# Designing an antibody Fv against a molybdopterin synthase sulfur carrier subunit

The target is the molybdopterin synthase sulfur carrier subunit from Thermoplasmata: MKVKLRFYSAHREIVGTREMEIEIEEKATIKDVMRKLIERYPGLRELENSTLYSLNHKYAKGDEELKDGDELAIFPPVEGG

The starting Fv, numbered sequentially along each chain: VH: QVQLLESGAELARPGASVKLSCKASGYNFANYYMQWVRQRPGQGLEWIGAIIPGEGHTRYSQKFKGKATLTADTSSSTASMQLSSLASEDSAVYYCARITPEESYWGQGTSVTVSS VL: DIQMTQSPSSLSASLGGKVTITCKANQDILNTLAWYQHKPGKGPRLLIYYASKLQSGISSRFSGSGSGRDYSFSISNLEPEDAATYYCLQVFKMPFTFGGGTKLEIK

Predicted complex (target, then binder):
Amino acid sequence: MKVKLRFYSAHREIVGTREMEIEIEEKATIKDVMRKLIERYPGLRELENSTLYSLNHKYAKGDEELKDGDELAIFPPVEGG
Amino acid sequence: QVQLLESGAELARPGASVKLSCKASGYNFANYYMQWVRQRPGQGLEWIGAIIPGEGHTRYSQKFKGKATLTADTSSSTASMQLSSLASEDSAVYYCARITPEESYWGQGTSVTVSS
Amino acid sequence: DIQMTQSPSSLSASLGGKVTITCKANQDILNTLAWYQHKPGKGPRLLIYYASKLQSGISSRFSGSGSGRDYSFSISNLEPEDAATYYCLQVFKMPFTFGGGTKLEIK
């Protein structure tokens, strides 16, 4: 199944693009996708524990299962400098 | 099919500014960082900085902070770099590039010559 | 910032020979390293990405290896068109940084 990813701030700098589409296995969770992204973009490992998610424009914790056509935003917390 | 077309050669006096442009085609311009690299005569390649179009968020090599200013215009698919307070050491070939960990696309280079 | 130390700065080699160039990072870059060929009047050409993966359309005479902080690049069976300057580039995180380059001459 296919999901659309959007990257912001430090995540975007590491991946090099604002958004991409990926193919994932059935019953994959948000954190499964993040692990796959870290394999492809090792720089994301340093950000893993502080990463926030939005699934279809709603805050998500990372254990949610993804469905075909979902949109997942991947971003850091708001920082004061 | 991705093409990056850079502006023509520049000749400038010390202390002036120049603005180099890079017109992109064949991809979604707003989706990727545009990066800038230079090579001074007889020297190696130096990474200058990058910009993501739209928001205009930038990253600079420390050496080029205050020297280079990156902008991008999504309506024209054009990235630009302004070089300020030009000096002889700024004479170089300047490249725009789209670089990710897996692929890259490069312009042909723009020569900037600073002479009195 | 990540620093890349490339050596040697220049090489001279014979046709049909083999050369090896090295890059050392000042921190682990997890194989997120590219090797470029650069000839005057042209943009740099990507040869190797992720330290060891050959870019589409690039001759298998080019190869890369290494991990962590230490990386190598080799050209086998040298041909006249291999005369160029070669660079490593870490693309692990911005600011990206080039090695100092290696000028290869074919004699």

Every structure and binding effect described here is computed, with none measured in an experiment.

## The heavy-chain loops facing target Arg12 to Gly16

Q: What does heavy-chain Arg59→Lys, in CDR-H2, do to the starting design?

A: It comes out about level in the prediction, so the starting design remains the incumbent, the best so far. Arg59 rests against target Glu13 and forms a salt bridge with it. Lysine, also long and positively charged, does both jobs too.

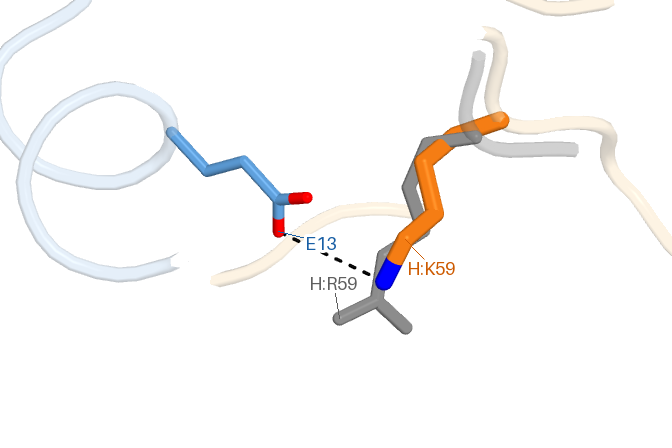
Heavy-chain Arg59→Lys beside target Glu13, with the old side chain in gray, the new one in orange and the target in blue. Here and below, any dashes link polar atoms that lie close in one sampled model; a bond that most other predictions lack is treated as absent in the text.

Q: How does heavy-chain Thr100→Ile, in CDR-H3, fare?

A: Predicted stability is essentially unchanged, and threonine stays. Thr100 only grazes target Val15 and Gly16. The more hydrophobic isoleucine settles against Gly16, and heavy-chain Glu102 gains a hydrogen bond to target Tyr41, but these additions bring no clear advantage.

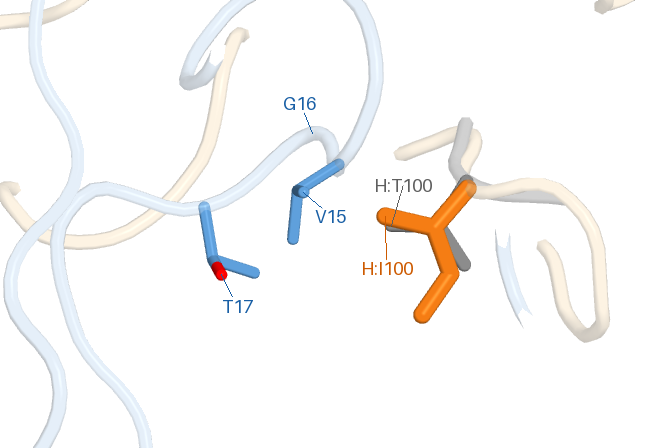
Heavy-chain Thr100→Ile with target Val15, Gly16 and Thr17.

Q: What happens with heavy-chain Tyr33→Arg, in CDR-H1?

A: The substitution is predicted to destabilize the complex severely and is dropped. Tyr33 hydrogen-bonds to target Arg12 while lying against Arg12, Glu13 and Gly16. The arginine design yields no reliable model of the complex, so its contacts are unknown. Losing a broad, rigid ring is a plausible cause.

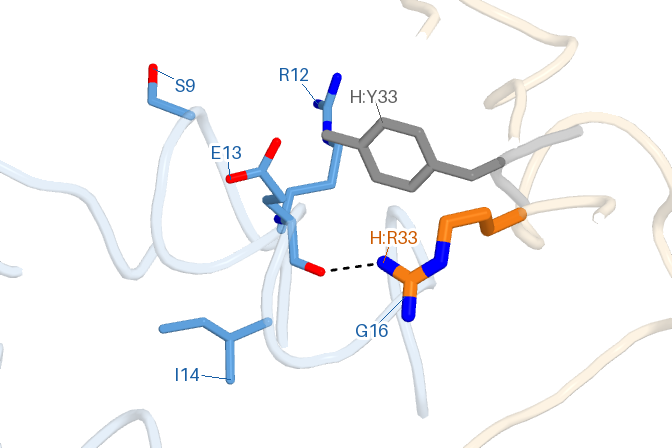
Heavy-chain Tyr33→Arg with target residues including Arg12, Glu13 and Gly16.

Q: And heavy-chain Tyr33→Ile?

A: This design comes out far behind in the prediction, and Tyr33 stays. Again the Fv cannot be placed on the target with confidence. Isoleucine has neither the flat ring nor the hydroxyl of tyrosine, which suggests that hydrophobicity alone is not enough here.

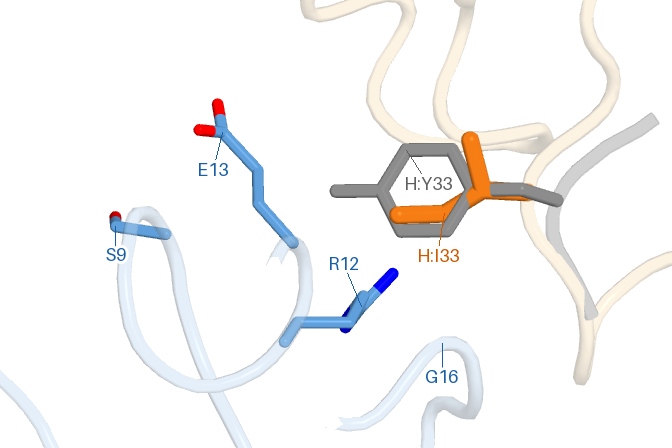
Heavy-chain Tyr33→Ile with target Ser9, Arg12, Glu13 and Gly16.

## CDR-L3 and the heavy-chain contacts around target Arg18

Q: What is the effect of light-chain Phe92→Leu, in CDR-L3?

A: It is predicted to stabilize the complex, and this design becomes the incumbent. Phe92 sits against target Gly43, whereas leucine touches both Pro42 and Gly43. Proline and glycine offer a small, largely nonpolar surface, which a branched aliphatic side chain may fit better than a flat ring. Elsewhere, heavy-chain Arg59 loses its packing against target Glu13 but keeps the salt bridge.

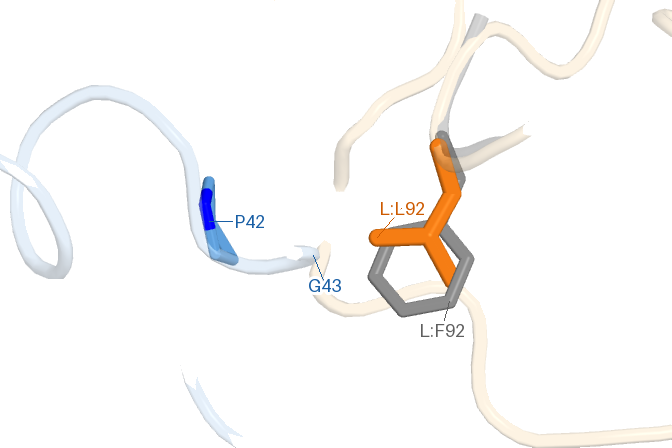
Light-chain Phe92→Leu beside target Pro42 and Gly43.

Q: With light-chain Leu92 in place, how does heavy-chain Tyr33→Ser compare?

A: It comes out behind in the prediction and is not kept. In the incumbent, Tyr33 has its earlier contacts plus a backbone-to-backbone hydrogen bond with target Gly16. The small serine merely brushes Gly16.

Its neighbors shift too. Heavy-chain Ala30 and Pro53 lose their backbone hydrogen bonds to target Arg18, and heavy-chain Asn31 loses its bond to the backbone of target Glu19. New bonds from Ala30 to target Arg12 and from Asn31 to Arg18 apparently do not compensate.

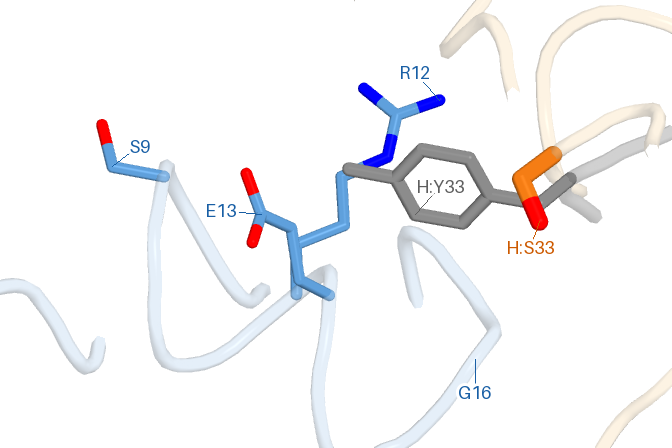
Heavy-chain Tyr33→Ser with target Ser9, Arg12, Glu13 and Gly16.

Q: What does heavy-chain Tyr33→Arg do on this incumbent?

A: It is predicted to destabilize the complex, so tyrosine remains. This time there are contacts to read: arginine keeps the packing and backbone bond with target Gly16 and hydrogen-bonds to the backbone of Glu13, but no longer engages Arg12. Heavy-chain Ala30, Asn31 and Pro53 lose the same bonds as with serine.

New packing appears between heavy-chain Glu55 and target Arg12, light-chain Leu30 and target Arg45, and light-chain Thr32 and target Pro42. Even so, a flexible, charged side chain seems a poor replacement for the ring and its hydroxyl.

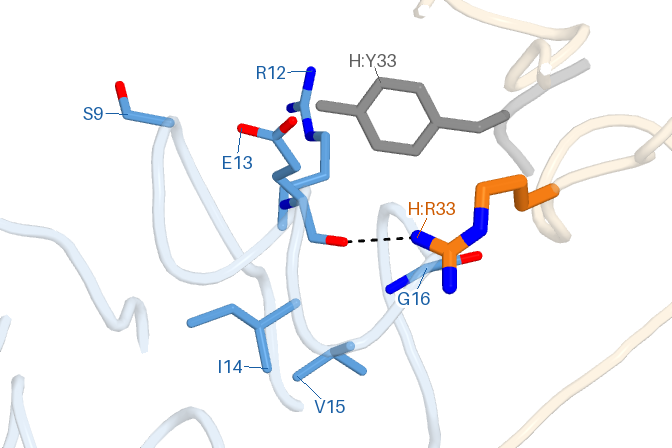
Heavy-chain Tyr33→Arg with target Ser9 and Arg12 through Gly16.

Q: Where does heavy-chain Pro53→Glu, in CDR-H2, land?

A: The prediction is roughly a tie, and proline is retained. Position 53 hydrogen-bonds to target Arg18 through its backbone, which glutamate can do as well. The new charge finds no salt bridge, and a hydrogen bond from heavy-chain His57 to target Arg12 disappears without evident cost.

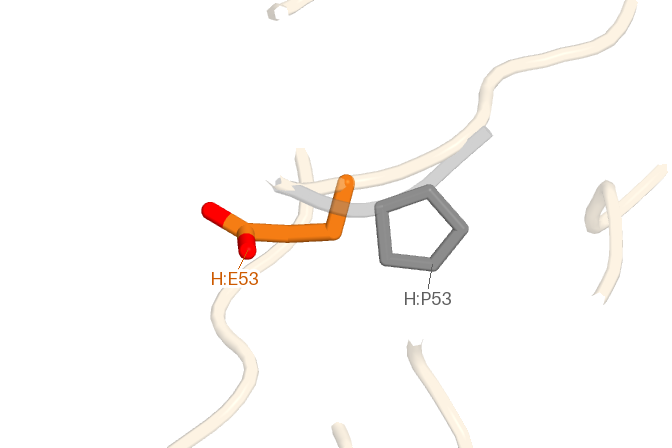
Heavy-chain Pro53→Glu, with no target residue near enough to be drawn.

Q: What about heavy-chain Tyr32→Leu, in CDR-H1?

A: The design falls far behind in the prediction and is set aside. Both side chains lie against target Thr17, so that contact does not explain the drop. Nearby, heavy-chain Ala30 and Pro53 lose their backbone bonds to target Arg18. Heavy-chain Asn31 trades its bond to the target Glu19 backbone for other contacts with Arg18 and Glu19. The tyrosine ring may help hold this loop in position.

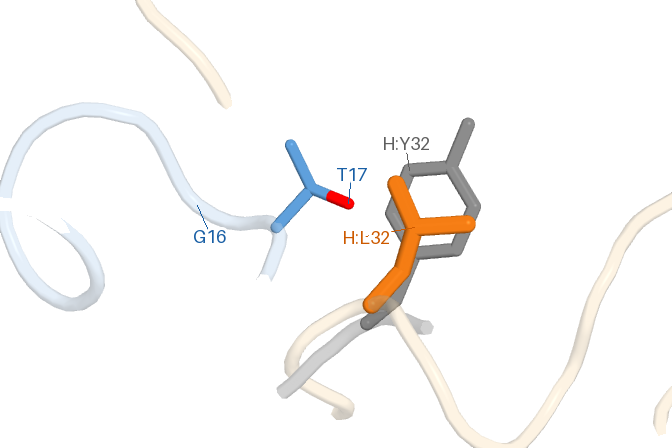
Heavy-chain Tyr32→Leu beside target Gly16 and Thr17.

Q: How does the complex respond to light-chain Leu92→Asp?

A: Aspartate is predicted to destabilize it greatly, so Leu92 stays. Leucine covers target Pro42 and Gly43, while the aspartate design gives no trustworthy arrangement to inspect. A likely reason is that a carboxylate would have to shed water against a patch with no positive charge of its own.

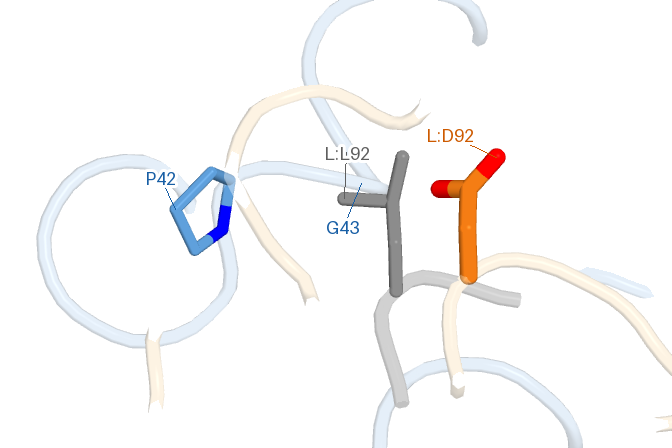
Light-chain Leu92→Asp with target Pro42 and Gly43.

Q: What follows from heavy-chain Ile52→Ser, in CDR-H2?

A: This design comes out behind in the prediction, and the incumbent stands. Ile52 leans on target Arg12, and serine replaces that packing with a hydrogen bond. Meanwhile, heavy-chain Tyr33 loses its own bond to Arg12, and heavy-chain Ala30 and Pro53 lose theirs to target Arg18, although heavy-chain Arg59 regains packing against target Glu13. The bulk of isoleucine may help position the target's arginines for their other partners.

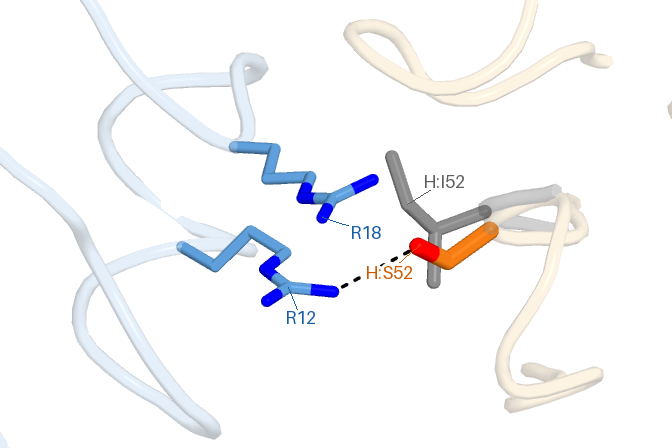
Heavy-chain Ile52→Ser with target Arg12 and Arg18.

## CDR-L1, CDR-H2 and the target's arginines

Q: What does light-chain Leu30→Tyr, in CDR-L1, change?

A: It comes out ahead in the prediction and joins light-chain Leu92 in a new incumbent. Leu30 touches only target Pro42, while tyrosine keeps that contact and extends to Arg45. An aromatic ring suits both a proline ring and the long side chain of arginine, so the wider coverage probably explains the gain. Heavy-chain His57 loses its hydrogen bond to target Arg12, again suggesting that this bond is dispensable.

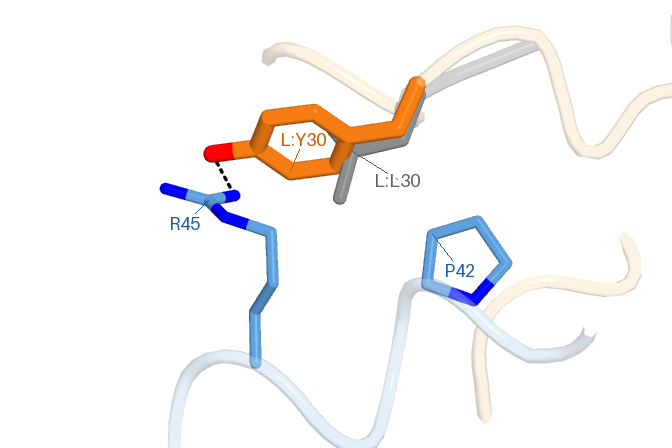
Light-chain Leu30→Tyr beside target Pro42 and Arg45.

Q: How does heavy-chain Glu55→Asp, in CDR-H2, turn out?

A: The substitution is predicted to destabilize the complex and is not carried forward. In the incumbent, Glu55 forms salt bridges with target Arg12 and Arg18. Aspartate holds only Arg12, and the backbone bond from heavy-chain Pro53 to Arg18 also goes. The charge is the same but the side chain is one methylene shorter, so reach appears to matter.

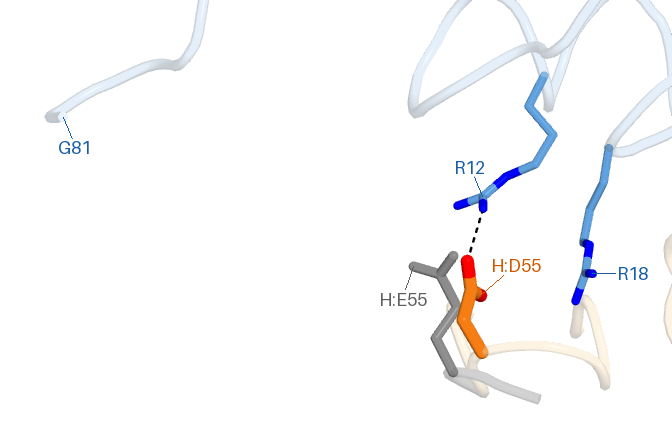
Heavy-chain Glu55→Asp with target Arg12, Arg18 and Gly81.

## The heavy-chain contacts at target Tyr41 and Glu13

Q: What happens with heavy-chain Thr100→Arg, in CDR-H3?

A: Arginine is predicted to stabilize the complex, and the design takes over as incumbent. Where threonine only skims target Val15, arginine hydrogen-bonds to the Val15 backbone, lies along Gly16 and Thr17, and hydrogen-bonds to Tyr41. Heavy-chain Glu102 gives up packing against target Arg40 and gains packing and a hydrogen bond with Tyr41.

Isoleucine at position 100 also produced the Gly16 contact and that Glu102 bond, without a predicted benefit. The difference therefore probably lies in arginine's length and its hydrogen-bond donors, which link separate stretches of the target.

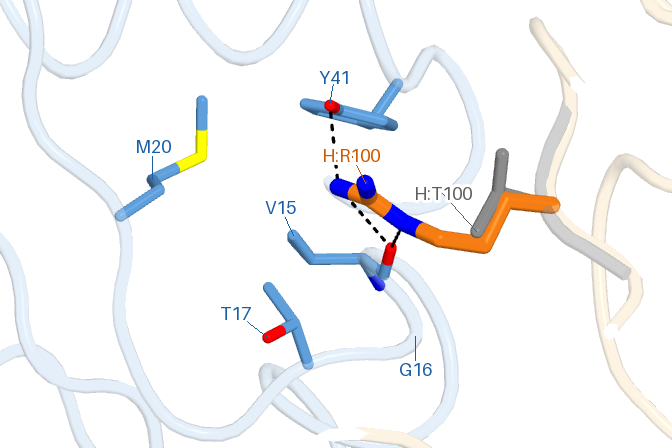
Heavy-chain Thr100→Arg with target Val15, Gly16, Thr17, Met20 and Tyr41.

Q: What is the effect of heavy-chain Arg59→Glu?

A: It comes out far behind in the prediction and is discarded. The salt bridge to target Glu13 is gone, and the Fv is modelled in a different orientation, where Glu59 touches and forms a salt bridge with target Arg40. Repulsion between Glu59 and target Glu13 plausibly disfavors the original arrangement.

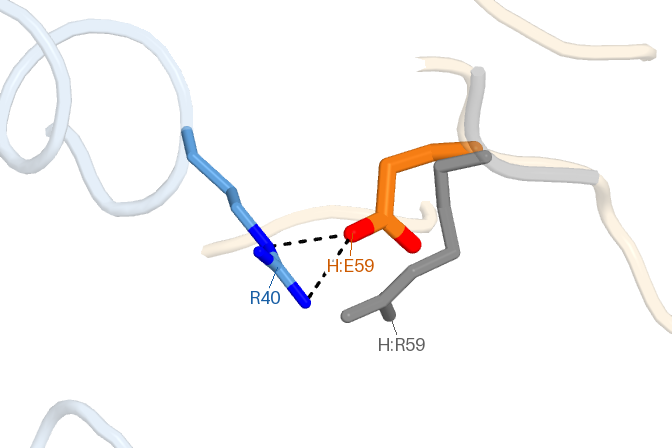
Heavy-chain Arg59→Glu beside target Arg40, with the old binder superimposed on the new pose.

Q: And heavy-chain Arg59→Asn?

A: Predicted stability hardly moves, so Arg59 stays. Asparagine replaces the salt bridge to target Glu13 with a hydrogen bond and packing against the same residue. Taken with lysine and glutamate, this suggests that position 59 can do without a positive charge but does not tolerate a negative one.

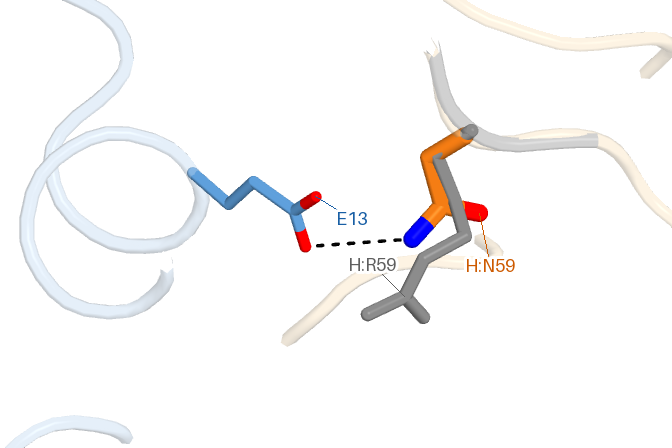
Heavy-chain Arg59→Asn beside target Glu13.

## The whole interface

The best design combines light-chain Phe92→Leu + light-chain Leu30→Tyr + heavy-chain Thr100→Arg. It comes out far ahead of the starting Fv in the prediction, and its interface is modelled with confidence.

Its sequence is: VH: QVQLLESGAELARPGASVKLSCKASGYNFANYYMQWVRQRPGQGLEWIGAIIPGEGHTRYSQKFKGKATLTADTSSSTASMQLSSLASEDSAVYYCARIRPEESYWGQGTSVTVSS VL: DIQMTQSPSSLSASLGGKVTITCKANQDIYNTLAWYQHKPGKGPRLLIYYASKLQSGISSRFSGSGSGRDYSFSISNLEPEDAATYYCLQVLKMPFTFGGGTKLEIK

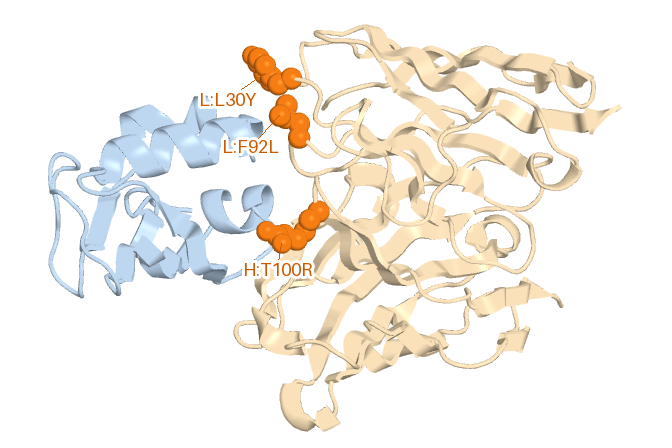
The whole final complex, with the target in pale blue, the binder in pale orange and the side chains that differ from the start as orange spheres.

The predictions favor a heavy chain that fits closely along target Arg12 to Arg18. That means tyrosines at heavy-chain positions 32 and 33, a hydrophobic isoleucine at 52, and a glutamate at 55 long enough to reach both arginines. At heavy-chain 100 they favor arginine, which connects the backbone of target Val15 with target Tyr41. There is more freedom at heavy-chain 53, which acts through its backbone, and at heavy-chain 59, where arginine, lysine or asparagine can partner target Glu13.

On the light chain, the predictions favor uncharged packing around target Pro42, with Leu92 also covering target Gly43 and Tyr30 extending to target Arg45. They disfavor acidic side chains at light-chain 92 or heavy-chain 59, shorter ones at heavy-chain 52 or 55, and every replacement tried for heavy-chain Tyr32 and Tyr33.